Scientist: The target is the transcriptional regulator TrmB, or possibly one domain of it: MIDFACKEFEIDAVVKCSLNLTRADLQILKYFIENDEKYHTAENISTSLNFDLSTAQKTVKKLHEKQILIRLQSNLDGGGYVFVYKVKSKKEIKDIIMSTVQSWIRRLENELEIWADDK

The starting design is a 91-residue minibinder: GPITKASLERFGAEAIRTLGEKMKKKPVSPEALAAIRFFAVSLGIALSPAAQGEDDDADDEDKAYNQKLTEEYYQKAKAGYRDAIKLFEAQ

Where do they meet?

Colleague: The binder's first two helices cover a largely hydrophobic target surface that includes Phe9, Trp104, Ile105, Leu108 and Trp115. Its loop and third helix face the target's Lys16, Cys17, Asn20 and Arg23. All structures and binding outcomes here are computed, not measured. Each step modifies the incumbent, the best design so far, and is judged against it.

Scientist: In the binder's third helix, Tyr65 rests against the target's Lys16 and Arg23. What does Y65M do?

Colleague: It scores far below the starting design. Methionine touches the same pair, but a flat aromatic ring probably suits those long, positive side chains better.

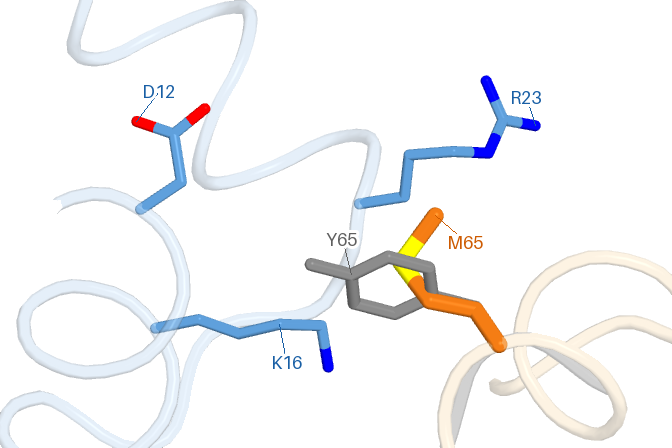
Y65M by target Lys16 and Arg23, with the old side chain gray, the new orange and the target blue. Throughout, dashed lines are the polar contacts of just the one model drawn; the text counts only contacts that most of the models share.

Scientist: And A40V/G44L, in the second helix? Ala40 meets the target's Ile105 and Leu108, while Gly44 grazes its Trp104.

Colleague: The pair scores far below, with no reliable binding arrangement predicted. The helices may lie too close for extra bulk at one or both positions.

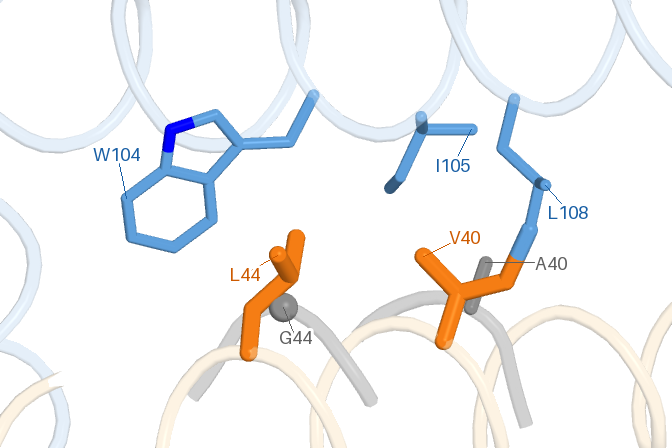
A40V/G44L beside target Trp104, Ile105 and Leu108.

Scientist: What about A50Q/E61R? Ala50, in the loop, touches target Lys16, Cys17 and Asn20, hydrogen-bonding to the last through its backbone. Glu61 forms a salt bridge with target Arg23.

Colleague: Far below, and the binder's placement is uncertain. Arginine could repel Arg23, or glutamine could crowd the loop.

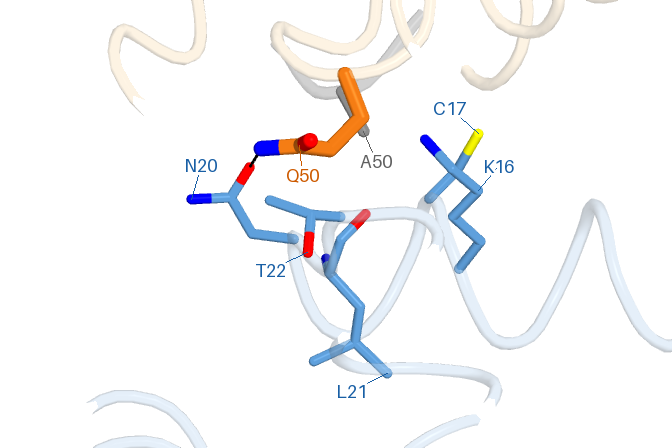
A50Q near target Lys16, Cys17 and Asn20.

Scientist: How does I16Q/A51S fare? Ile16, in the first helix, lies against target Leu108 and Leu112, and Ala51 brushes target Cys17.

Colleague: It scores below the incumbent. Serine still brushes Cys17, while glutamine keeps Leu108 but loses Leu112. A polar group among leucines is a plausible cost, though neither change is isolated.

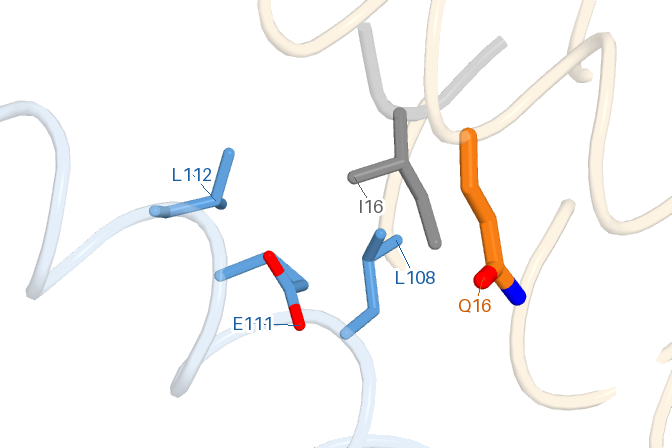
I16Q by target Leu108 and Leu112.

Scientist: Take Y65E/Y73D/K76M. Tyr65 covers target Lys16 and Arg23, Tyr73 covers target Phe9 and Ala13, and Lys76 skims target Glu8 and Phe9.

Colleague: That scores far below, without a trustworthy complex. Losing two aromatic rings probably strips much of the third helix's contact surface.

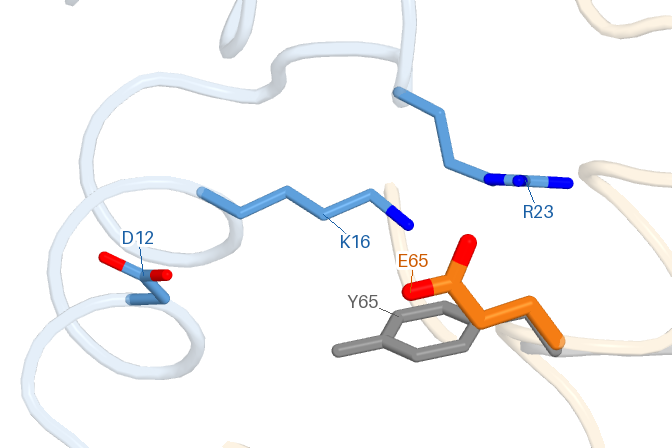
Y65E near target Lys16 and Arg23.

Scientist: And D62E? Asp62, in the third helix, makes a salt bridge to target Lys16, touches Thr22 and Arg23, and hydrogen-bonds to Arg23's backbone.

Colleague: It scores above the starting design and becomes the incumbent. Glutamate keeps those contacts and adds a salt bridge to Arg23. Its extra carbon apparently lets one carboxylate reach both positive groups.

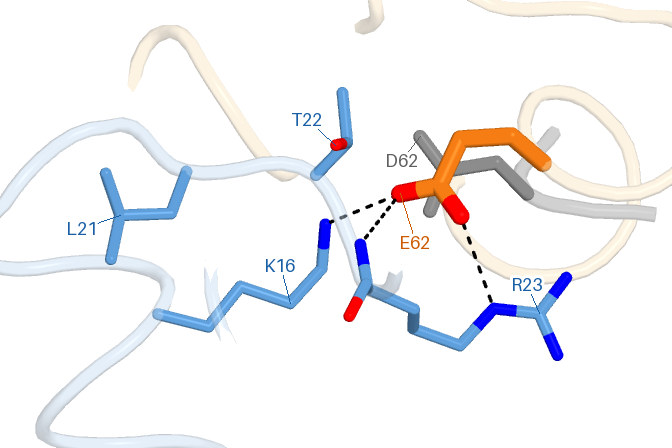
D62E beside target Lys16, Thr22 and Arg23.

Scientist: Ile45, in the second helix, sits against target Cys17 and Trp104. What happens with I45L?

Colleague: The score falls below the incumbent's, although leucine also reaches target Phe9 and Val14. Isoleucine's shape may simply fit better; touching more residues need not improve predicted binding.

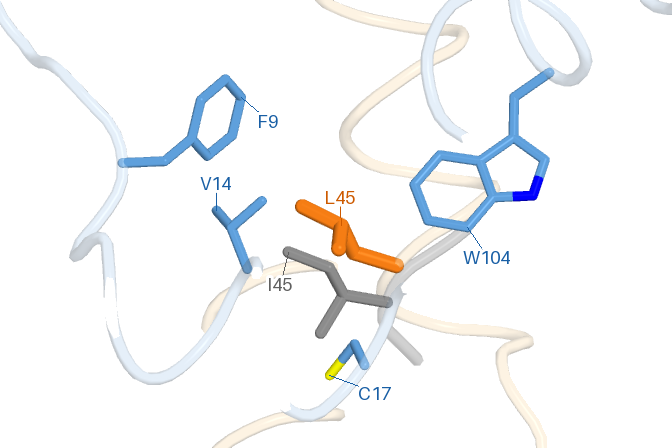
I45L among target Phe9, Val14, Cys17 and Trp104.

Scientist: What of I16L/A35G/F39R? Ile16 now meets target Arg107, Leu108 and Glu111, Ala35 has no lasting target contact, and Phe39 grazes target Leu108.

Colleague: Together they score far below. Leucine trades Arg107 for target Leu112 and Trp115, and arginine still grazes Leu108. Those contacts explain little; glycine or the lost ring might destabilize the binder's second helix.

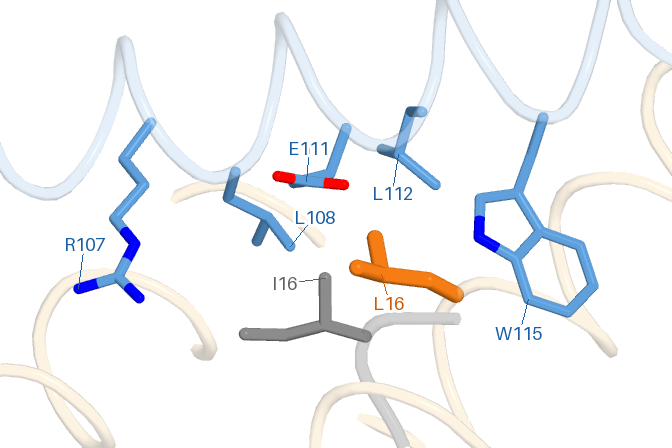
I16L by target Leu108, Glu111, Leu112 and Trp115.

Scientist: Consider I45L/D55N/E62L. Ile45 touches target Cys17 and Trp104. Asp55, in the loop, pairs with target Lys62 but lies near target Asp25. Glu62 bridges target Lys16 and Arg23.

Colleague: This scores far below, with no dependable docking. Leucine at 62 cannot form salt bridges, and I45L already hurts alone. The effect of D55N can't be separated.

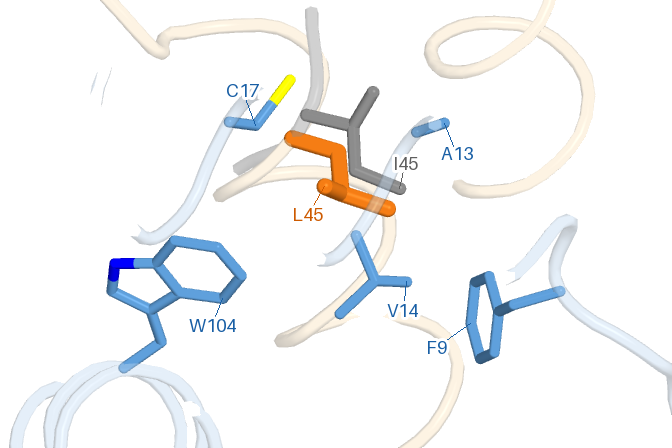
I45L near target Val14, Cys17 and Trp104.

Scientist: And F38W/Y73N? Phe38 contacts target Glu8 and Phe9, and Tyr73 contacts target Phe9 and Ala13.

Colleague: Far below the incumbent. Tryptophan touches target Ala5, Cys6 and Phe9 and hydrogen-bonds to Ala5's backbone, but asparagine makes no stable contact. The missing ring at 73 may outweigh those gains.

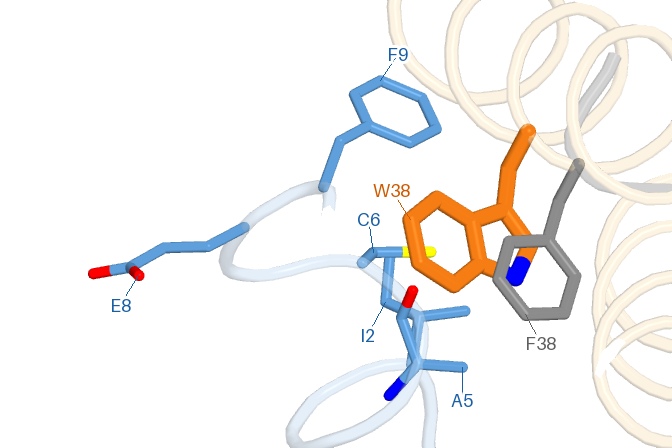
F38W beside target Ala5, Cys6 and Phe9.

Scientist: How about A40M/G44N/L69K? Ala40 meets target Ile105, Gly44 skims target Trp104, and Leu69 leans on target Lys16.

Colleague: The trio scores far below. Methionine touches target Leu108 instead, asparagine contacts Trp104, and lysine pairs with target Glu10. Meanwhile the binder's Val41 loses Ile105 and its Ile45 loses Trp104, suggesting that added bulk pushes the helices apart.

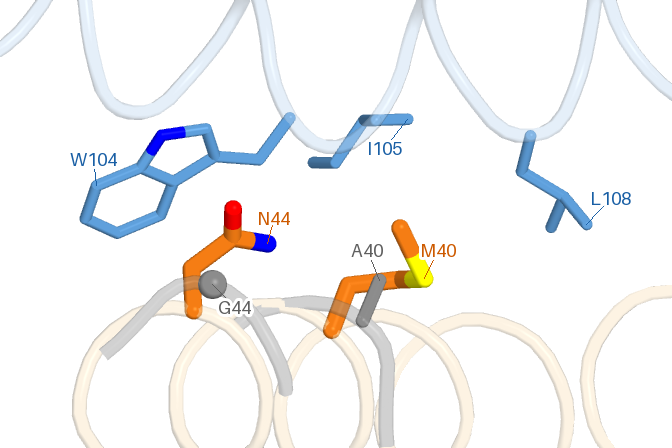
A40M/G44N by target Trp104, Ile105 and Leu108.

Scientist: What does D55E/Y65N/L69N do? Asp55 is near target Asp25 and Lys62, Tyr65 and Leu69 share target Lys16, and Tyr65 also meets target Arg23.

Colleague: It scores far below, and no convincing complex emerges. Two small polar residues probably cannot replace the covering around Lys16.

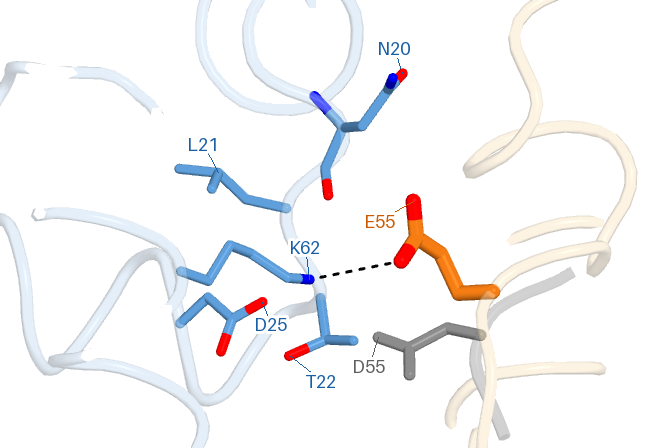
D55E near target Asp25 and Lys62.

Scientist: Tyr73 lies on target Phe9 and Ala13. What about Y73F alone?

Colleague: It scores level with the incumbent and isn't kept. Phenylalanine holds both contacts, so the hydroxyl seems dispensable.

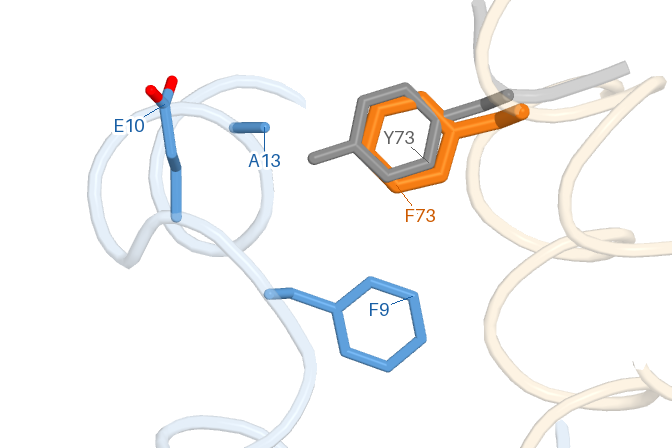
Y73F beside target Phe9 and Ala13.

Scientist: And L47F/E62Q? Leu47 just reaches target Arg107, while Glu62 bridges target Lys16 and Arg23.

Colleague: That lands far below. Phenylalanine finds no lasting contact. Glutamine keeps the hydrogen bond to Arg23's backbone but loses both salt bridges, which points to the charge, though L47F may contribute.

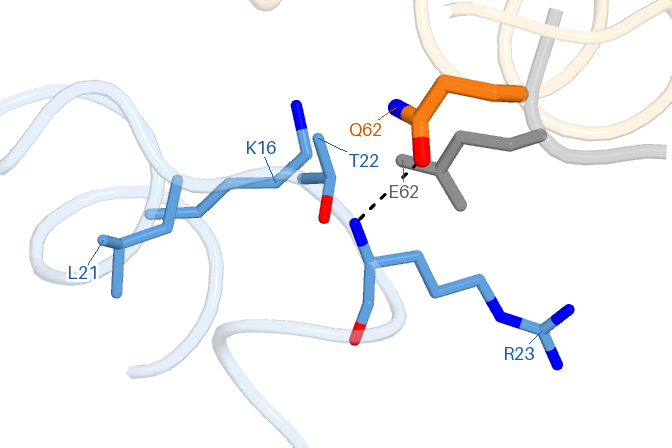
E62Q by target Lys16, Thr22 and Arg23.

Scientist: What happens with G53N/D55N in the loop? Gly53 has no regular target partner, and Asp55 pairs with target Lys62 close to target Asp25.

Colleague: It scores above the incumbent and replaces it. Asn53 stays clear of the target, and Asn55 lightly touches target Asn20. Relieving repulsion from Asp25 may be worth more than the lost salt bridge, or Asn53 may help shape the loop.

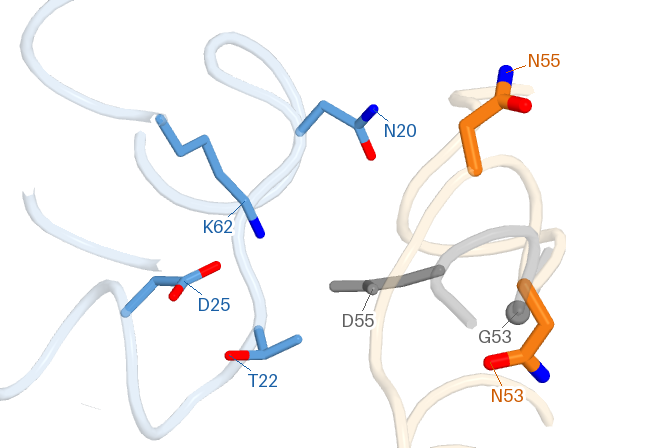
G53N/D55N near target Asn20, Asp25 and Lys62.

Scientist: Leu33, in the second helix, has no sustained contact with the target. Does L33K matter?

Colleague: The score is about the same, so the incumbent stays. Lysine makes no contact either, which is probably why.

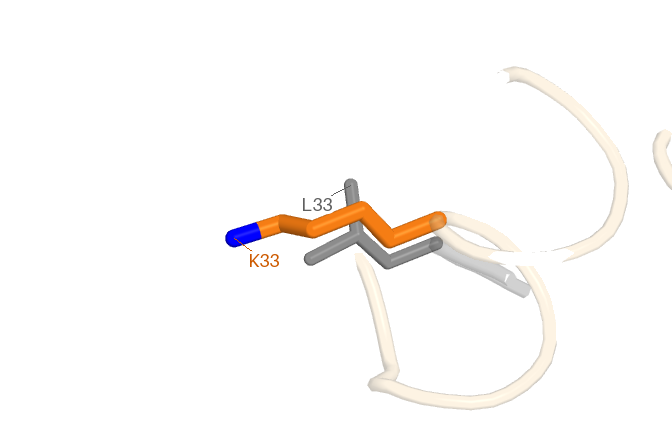
L33K, with no target residue close enough to draw.

Scientist: And G20A/Y73F? Gly20, in the first helix, grazes target Leu112 and Trp115, and Tyr73 meets target Phe9 and Ala13.

Colleague: It scores roughly even and isn't adopted. Alanine settles against Leu112 and phenylalanine keeps both partners. There seems to be room for a methyl group, but little reward.

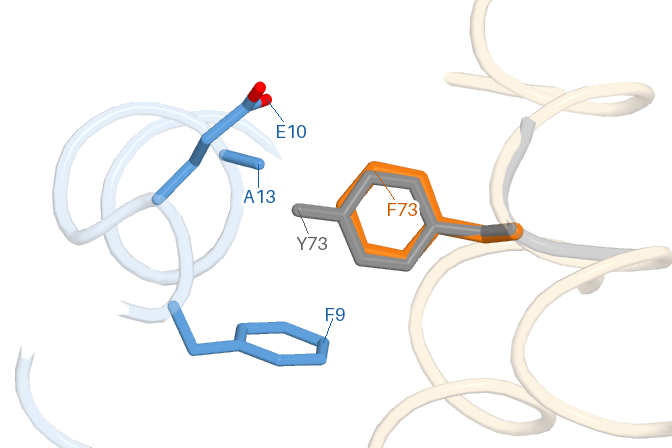
Y73F against target Phe9 and Ala13.

Scientist: What about S7D/F11L/R82L? None of Ser7, Phe11 or Arg82 consistently touches the target.

Colleague: This scores above the incumbent and is carried forward. The new residues make no lasting target contact either, but the binder's Ile16 and Glu21 gain interactions with target Trp115, and its Lys24 with target Ala116. The first helix may sit differently, though no single change can be credited.

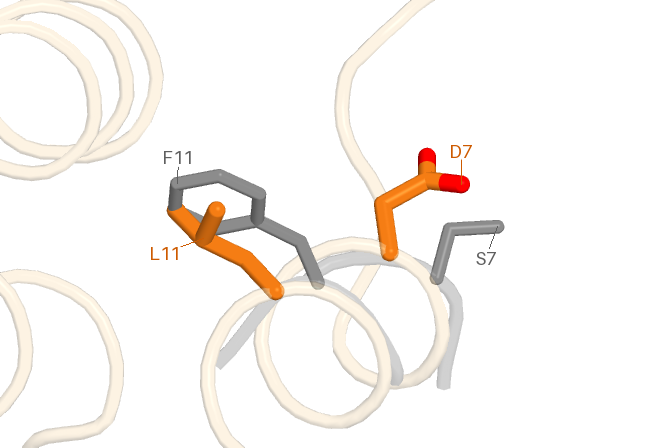
S7D/F11L, with no target residue within drawing range.

Scientist: Ile45 now contacts target Val14, Cys17 and Trp104. How does I45F fare?

Colleague: Far below the incumbent. The ring adds target Phe9, but the binder's Ala40 loses target Ile105 and its Glu21 loses the hydrogen bond to target Trp115. As with leucine, a different shape probably fits the pocket less well.

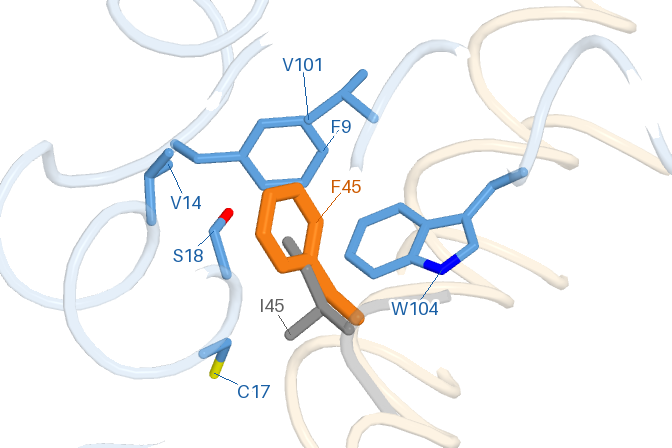
I45F among target Phe9, Val14, Cys17 and Trp104.

Scientist: Which design comes out best?

Colleague: The one carrying S7D/F11L/G53N/D55N/D62E/R82L. It scores far above the start, with a confidently predicted interface: GPITKADLERLGAEAIRTLGEKMKKKPVSPEALAAIRFFAVSLGIALSPAAQNENDDADDEEKAYNQKLTEEYYQKAKAGYLDAIKLFEAQ

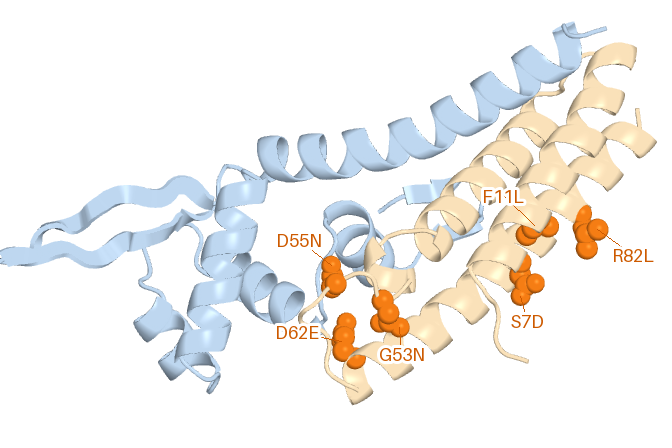
The final complex, target pale blue and binder pale orange, with side chains that differ from the start as orange spheres.

Scientist: So what does this target want from a binder?

Colleague: The predictions favor a close hydrophobic fit. The binder's Ile16 meets target Leu108 and Trp115, its Val41 meets target Phe9, Val101, Trp104 and Ile105, and isoleucine at 45 beats both leucine and phenylalanine. Small residues look safest at binder positions 40 and 44, though those are only changed together.

Around the target's Lys16 and Arg23, they favor glutamate at binder position 62 and tyrosine at 65. An aromatic ring at 73, tyrosine or phenylalanine, covers target Phe9 and Ala13. The preferred loop has asparagines at 53 and 55, the latter hydrogen-bonding to target Asn20 in the final model.

They argue against crowding the second helix, removing the charge at 62, or giving up the rings at 65 and 73, even when new contacts appear elsewhere.